# Nanobody design against an unannotated Lentimonas protein

The target was an unannotated protein from unclassified Lentimonas, possibly a single domain of it.

Target sequence: MISRGDMERRIDLSAAMTASLSFDWKAASLEGSDVFYVEIDDDGGGSNLQTIDAADINSAWARETIDLSGFAFGADMKIRFNGEMSGNGDFVYLDNIVIE

Starting nanobody (VHH), numbered sequentially like the target: QVQLQESGGGLVQPGGSLRLSCAASGSISSINDMGWYRQDPGKGRELVALISRRGRTDYAGSVKGRFTISRDNAKNTVYLEMSSLKPEDTAVYYCNAPIREGDHPLKPFWGQGTQVTVSS

Computed backbone of the complex, before any changes:
Amino acid sequence: MISRGDMERRIDLSAAMTASLSFDWKAASLEGSDVFYVEIDDDGGGSNLQTIDAADINSAWARETIDLSGFAFGADMKIRFNGEMSGNGDFVYLDNIVIE
Amino acid sequence: QVQLQESGGGLVQPGGSLRLSCAASGSISSINDMGWYRQDPGKGRELVALISRRGRTDYAGSVKGRFTISRDNAKNTVYLEMSSLKPEDTAVYYCNAPIREGDHPLKPFWGQGTQVTVSS
Repeated sequence: MISRGDMERRIDLSAAMTASLSFDWKAASLEGSDVFYVEIDDDGGGSNLQTIDAADINSAWARETIDLSGFAFGADMKIRFNGEMSGNGDFVYLDNIVIE
Repeated sequence: QVQLQESGGGLVQPGGSLRLSCAASGSISSINDMGWYRQDPGKGRELVALISRRGRTDYAGSVKGRFTISRDNAKNTVYLEMSSLKPEDTAVYYCNAPIREGDHPLKPFWGQGTQVTVSS
């Protein structure tokens, strides 16, 4: 079980044949065991799409695109961004989150 | 084509041990986290264990202390060492990893599954 502060969005992909998740991100001041997860929960259960940790610290915004092929698309899917951060100055910033 | 292939499943007595392996092959630019999931027929997939590129591990509460995940980045392979197995651990075990194939977007790949059966 992974516990963290998180942001979750429910989406309906029941009419889709394909989908991708794209987002801008910037990891600032991550240290030690700080970790940030991108997860999907579909009709078959949840799984991890990506992890960002202290080795991924960047000084500029980056854009990630994840092909969601292979999940069971349904009406009650969830995309979750979870952070496990140790301090007040430890952040992953997110912008321009697109599912298409 | 990128593929994930599990091996090491089988029939074992309660209290027994098994070691699962999953190797990624193909044109791999990078592999993110690797994980083991399990599924009973008619039920949802359950995360069993996750290991990051740098070796950070996370476990489902039901397997903590009994299962150990590890990875060999040089071989693009993840392992699950299962001990003190219980009938409740009976399931199809799937390997999963988000993988960047060539210059394509990161994409989650799943293995075909390997059956673990714990029965007296």

All structures here were computed, as was every judgment that a change helped, hurt or preserved binding; nothing was measured.

## CDR3 along the target's strands, and CDR2 at its helix

The first candidate was R53Y+L106Y. Binder R53, in CDR2, formed a salt bridge with D56 in a target helix. L106, in CDR3, packed against target I66 and made backbone hydrogen bonds with T65 and D67 on the same strand. In the presence of both tyrosines, predicted binding appeared diminished relative to the parent, the best design so far. The complex could not be modelled reliably. Tyrosine cannot form a salt bridge, a plausible cause, though the two substitutions were not separated.

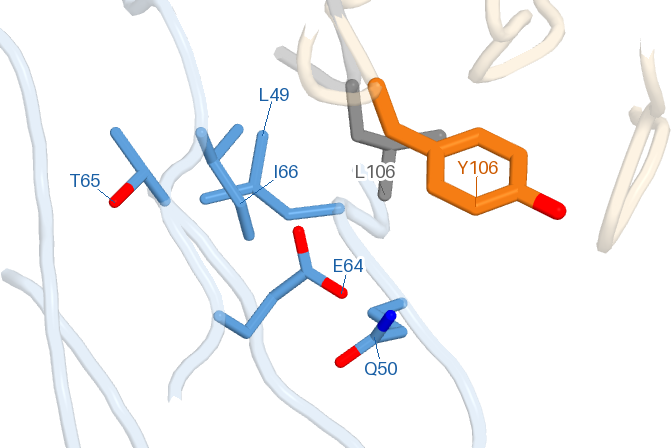
L106Y, overlaid on the parent's pose near target L49, Q50 and E64 to I66, with the old side chain gray, the new one orange and target residues blue. Each close-up shows one of several predicted models, with close polar atoms joined by dashes; the text counts only contacts that most of the models share.

K107R changed a CDR3 lysine that lay against target D67. Carrying it, the binder was predicted to be no different from the parent. Arginine rested on D67 too, suggesting that the two long, positive side chains were interchangeable beside this acid.

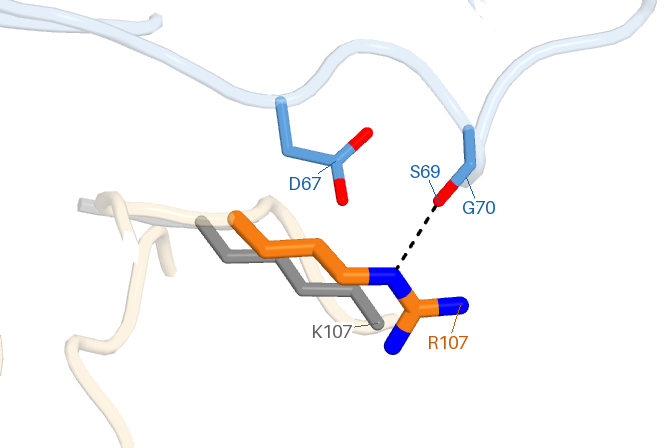
K107R with target D67, S69 and G70.

L106F altered only the leucine that lay along target T65 to D67. The computed verdict was an equivalent binder. Phenylalanine kept the backbone bond with D67 and packed on E64, while the T65 bond and I66 contact dropped out. A larger hydrophobic residue apparently fitted, but only traded contacts.

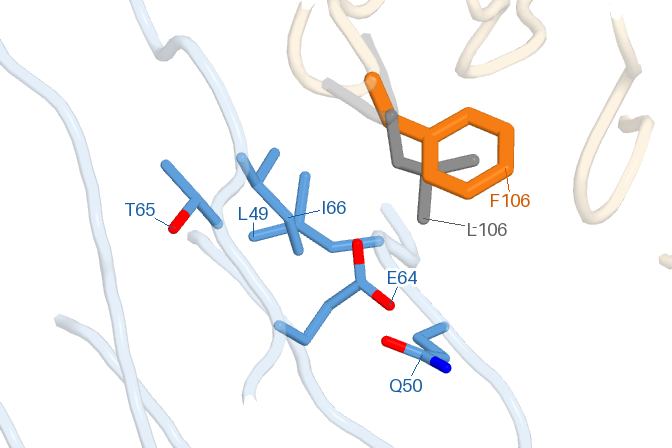
L106F with target L49, Q50 and E64 to I66.

P105H+L106K replaced the CDR3 proline resting on target T65 and the leucine against I66. This variant was expected to bind less tightly than the parent, and no dependable pose emerged. More polar side chains may have suited this packed stretch poorly, although either could have been responsible.

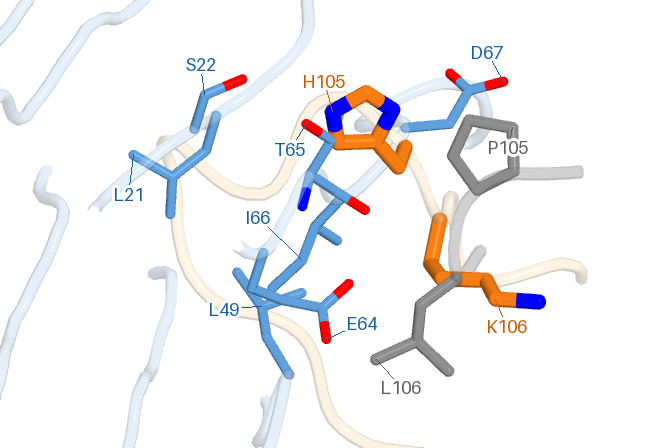
P105H+L106K, overlaid on the parent's pose near target L49 and E64 to D67.

P98R replaced a CDR3 proline that packed against L49 on another target strand. With arginine there, predicted binding appeared weaker, and the binder's placement became uncertain. A long, charged side chain was probably a poor partner for the leucine's hydrocarbon surface.

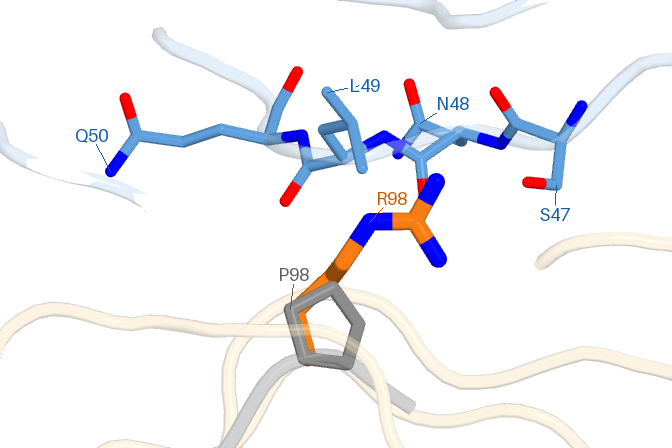
P98R, overlaid on the parent's pose near target S47 to Q50.

## Around target N48, Q50 and F71

L50V+D58Y changed two CDR2 residues: L50 packed on target N48, and D58 only grazed target Y37. Carrying the pair, the binder was predicted to be weaker than the parent. No trustworthy complex resulted. Valine may have been too short to reach N48, or tyrosine too bulky for its site.

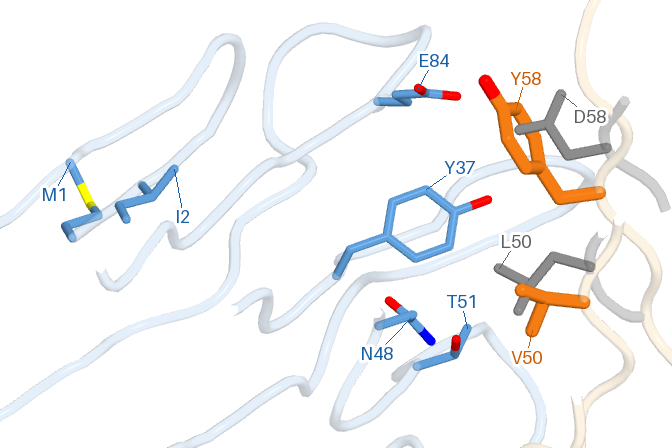
L50V+D58Y with target residues including Y37, N48 and T51.

P108I replaced the CDR3 proline that sat against F71 in a target loop. The prediction was a binder on a par with the parent. Isoleucine kept F71 and also reached L49, while binder D33 gained packing on target Q50 and T51, and binder S52 on T51. The hydrophobic pocket seemed to accept either residue, and the contacts did not explain why nothing was gained.

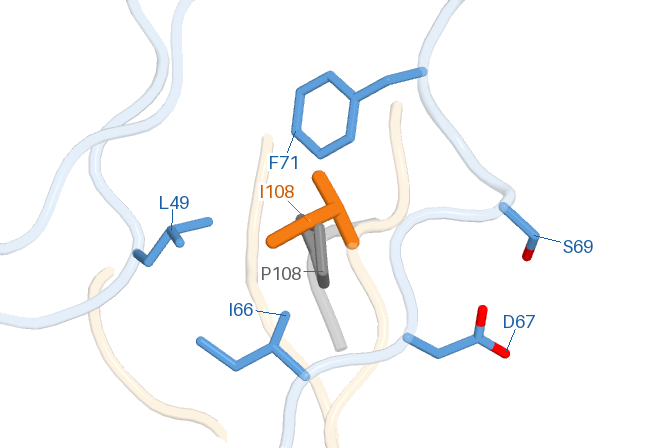
P108I with target L49, I66, D67, S69 and F71.

D33E+R56K preserved both charges. Binder D33, in CDR1, hydrogen-bonded to target N48 and T51; R56, in CDR2, bonded to the backbone of target S33 and packed on V35. The variant was expected to bind less tightly than the parent, and it lacked a convincing pose. Charge alone seemed insufficient at one or both sites: glutamate is longer than aspartate, and lysine lacks arginine's flat hydrogen-bonding group.

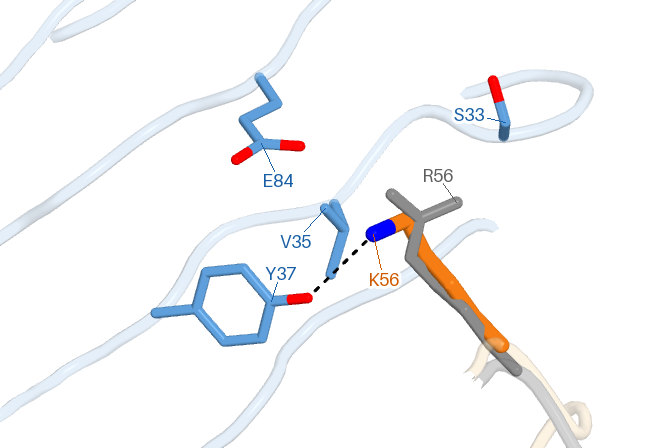
R56K with target S33, V35, Y37 and E84.

N32D+N96T changed a CDR1 asparagine that packed on target Q50 and a CDR3 asparagine that only brushed N48. In their presence, modelled binding appeared reduced, and the docking was unresolved. Added negative charge may have been unwelcome against this acidic target, but an effect of T96 on the loop was also possible.

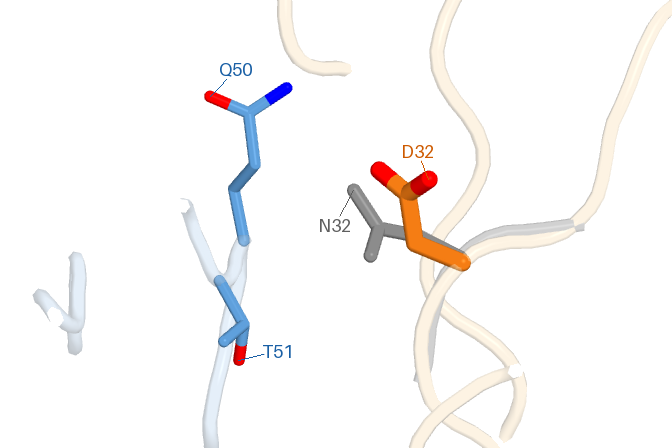
N32D, overlaid on the parent's pose near target Q50 and T51.

## CDR2 and the charged contacts

Y59V shortened a CDR2 residue that had no persistent contact with the target. Carrying it, the binder was predicted to match the parent. Valine made no lasting contact either, consistent with a position outside the interface.

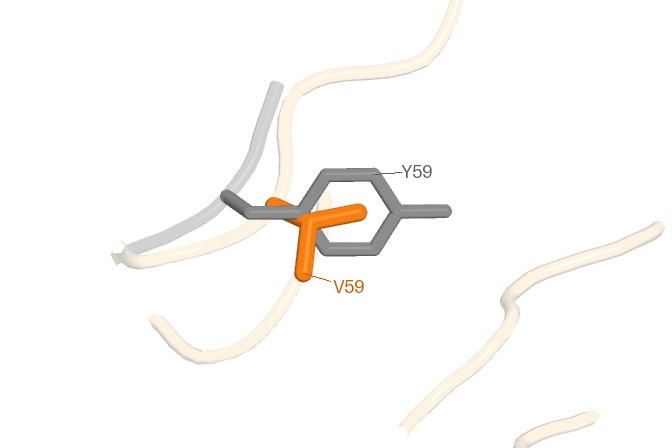
Y59V, with no target residue near enough to be drawn.

R53F+R54K changed adjacent CDR2 arginines. Binder R53 paired with target D56, while R54 paired with D53 in a target loop and packed on the helix at A55. The computed verdict was an impaired binder, with no well-defined pose. This was the second weaker candidate with an aromatic at 53, suggesting that the D56 salt bridge mattered, though both carried another substitution.

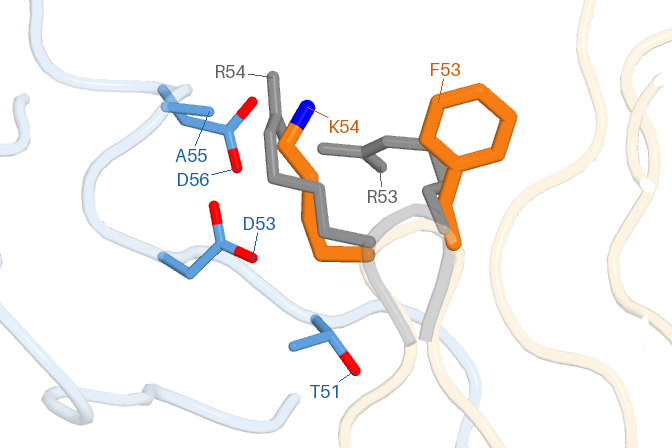
R53F+R54K with target T51, D53, A55 and D56.

N32I+R56Y replaced the binder asparagine against target Q50 and the arginine that engaged S33 and V35. The variant was expected to bind more weakly than the parent. Its interface could not be established. Tyrosine may have failed to reproduce arginine's bond to the S33 backbone, or isoleucine may have suited the polar Q50 poorly.

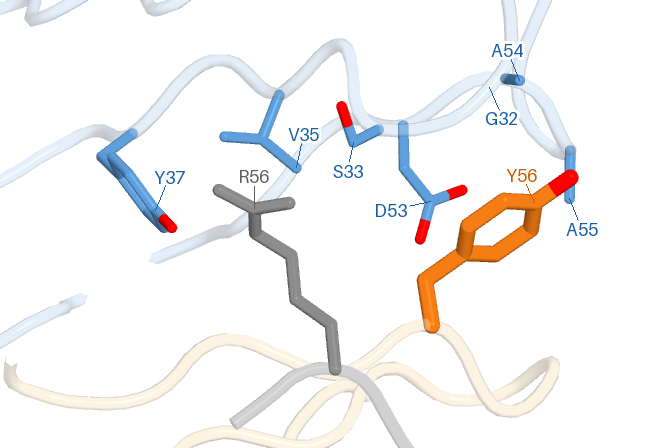
R56Y with target residues including S33, V35, Y37 and D53.

D33R reversed the charge of the CDR1 residue that hydrogen-bonded to target N48 and T51. In its presence, predicted binding appeared diminished, and no reliable arrangement was found. This substitution stood alone, so position 33 was itself sensitive. Together with the earlier glutamate candidate, it suggested a need for a short hydrogen-bond acceptor.

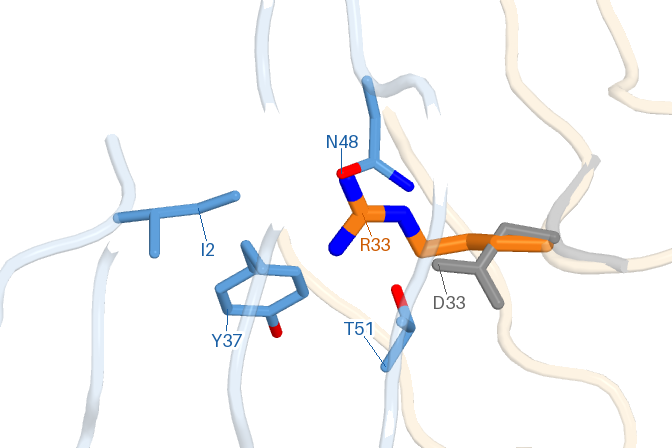
D33R, overlaid on the parent's pose near target I2, Y37, N48 and T51.

R54K+Y59F changed the arginine that met target D53 and A55, along with the tyrosine outside the interface. Carrying both, the binder was predicted to be about as strong as the parent. K54 kept the A55 packing without the salt bridge, F59 stayed off the target, and binder N32 gained a hydrogen bond to the backbone of target L49. The D53 bridge thus seemed dispensable, pointing to R53F as the likelier problem in R53F+R54K.

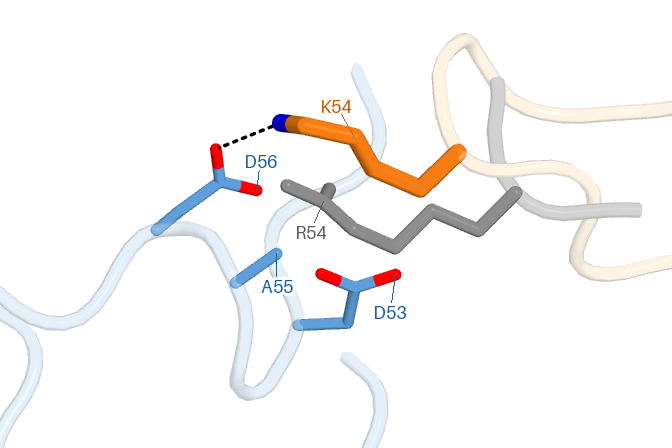
R54K with target D53, A55 and D56.

R100Y replaced the CDR3 arginine that formed a salt bridge with E64 on a target strand. The prediction was a poorer binder, and its position on the target was left in doubt. The likely reason was that neutral tyrosine could not replace the charge pairing.

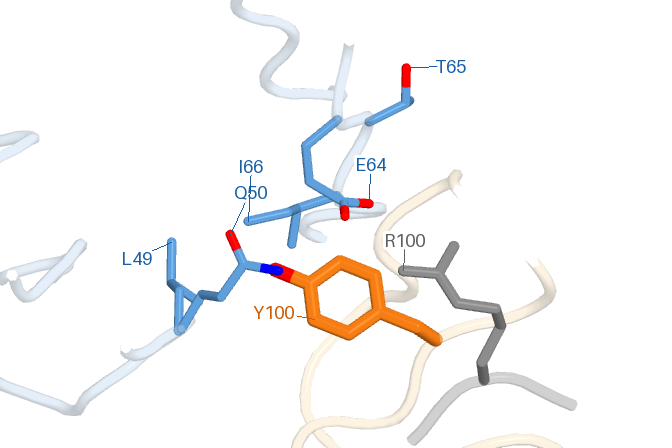
R100Y, overlaid on the parent's pose near target L49, Q50 and E64 to I66.

## Packing at L49, the helix and D67

P98I changed the CDR3 proline against target L49. The variant was expected to bind more tightly, and it became the parent. Isoleucine still packed on L49; binder D33 gained packing on target Q50 and T51, and framework R45 gained a hydrogen bond to the backbone of target G45. A branched hydrocarbon probably complemented the leucine better than either proline or charged arginine.

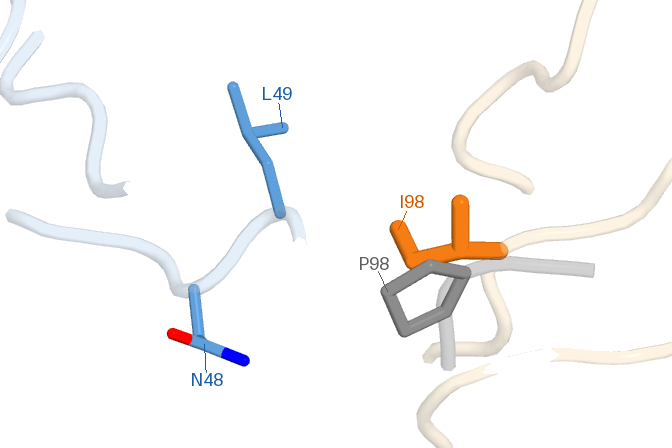
P98I with target N48 and L49.

R54I was made in this new parent, where binder R54 packed on target A55 and now formed its salt bridge with D56. In its presence, predicted binding appeared greatly diminished, and no credible complex remained. Since lysine had been tolerated without a salt bridge, the likelier trouble was a branched, wholly nonpolar side chain beside target D53 and D56.

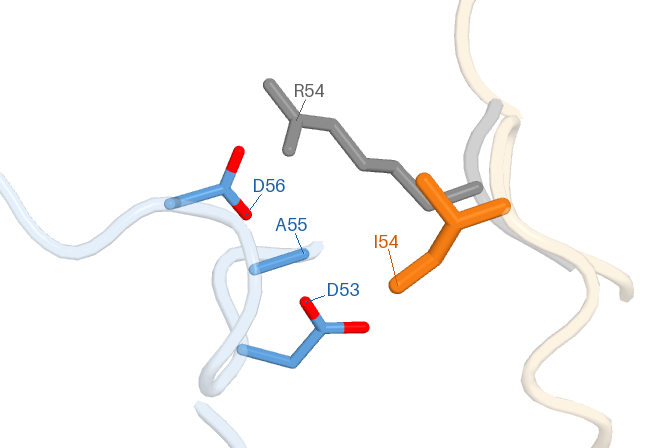
R54I with target D53, A55 and D56.

R54H+P105I changed that same arginine, against target A55 and D56, and the CDR3 proline on T65. Carrying the pair, the binder was predicted to be stronger than the parent, which it replaced. H54 kept the A55 packing and hydrogen-bonded to D56. I105 packed on both T65 and D67, and binder P108 gained contact with target I66. Histidine plausibly preserved a polar partner for the helix while isoleucine covered more of the strand, but their contributions were not isolated.

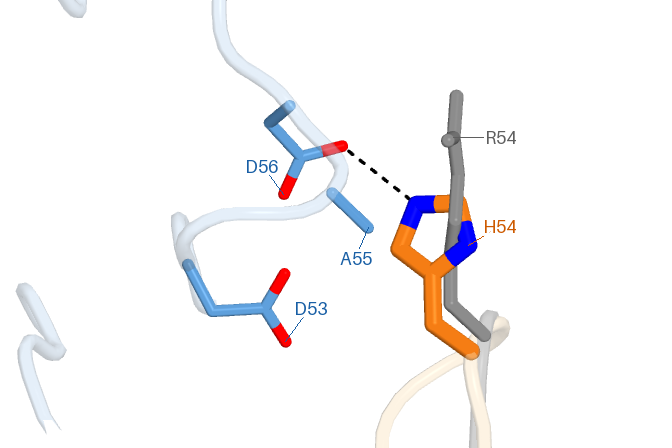
R54H with target D53, A55 and D56.

S52T+K107H changed a CDR2 serine, which in this parent packed on target T51, and the CDR3 lysine against D67. The computed verdict was an improved binder, and both substitutions were kept. T52 stayed against T51, and H107 added a hydrogen bond to its packing on D67, while binder D33 lost its packing on Q50 and T51. The new bond or threonine's extra methyl group could have helped; neither substitution was tried alone.

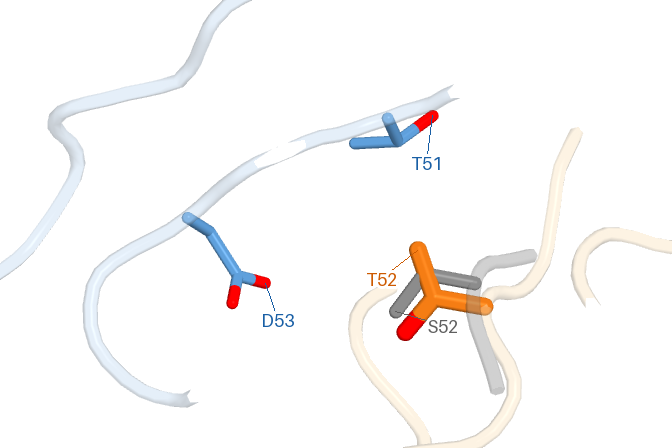
S52T with target T51 and D53.

## What the target wants from a binder

The best design carried S52T+R54H+P98I+P105I+K107H. It was predicted to bind far better than the starting nanobody, although its modelled interface was only moderately certain.

Final sequence: QVQLQESGGGLVQPGGSLRLSCAASGSISSINDMGWYRQDPGKGRELVALITRHGRTDYAGSVKGRFTISRDNAKNTVYLEMSSLKPEDTAVYYCNAIIREGDHILHPFWGQGTQVTVSS

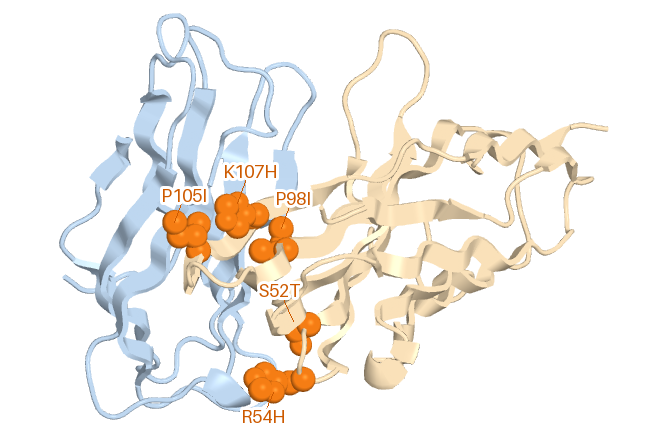
The whole final complex, with the target pale blue, the binder pale orange and the side chains that differ from the start as orange spheres.

The predictions favored hydrophobic CDR3 residues along the target's strands. Isoleucine at binder 98, against target L49, was the only substitution that improved predicted binding on its own. Isoleucine at 105 covered T65 and D67, leucine or phenylalanine served at 106 with backbone bonding to that strand, and proline or isoleucine served at 108 against F71.

Around that packing, the predictions favored specific polar partners: binder D33 for target N48 and T51, R100 for E64 and, on evidence from paired substitutions only, R53 for D56 and R56 for the S33 backbone. Position 54 accepted arginine, lysine or histidine, all able to pack on A55 while offering a polar group to the acidic surroundings. Position 107 accepted the same three beside D67. Histidine at both sites and threonine at 52 belonged to improved pairs. Binder Y37, R45 and W110 added framework contacts in the region of target S47 but were never varied, while position 59 tolerated change.

The predictions argued most strongly against isoleucine at binder 54, and also against arginine at 33 or 98 and tyrosine at 100. With less certainty about the individual cause, they disfavored aromatics at 53, replacing N32 or R56, and the pairs P105H+L106K and L50V+D58Y.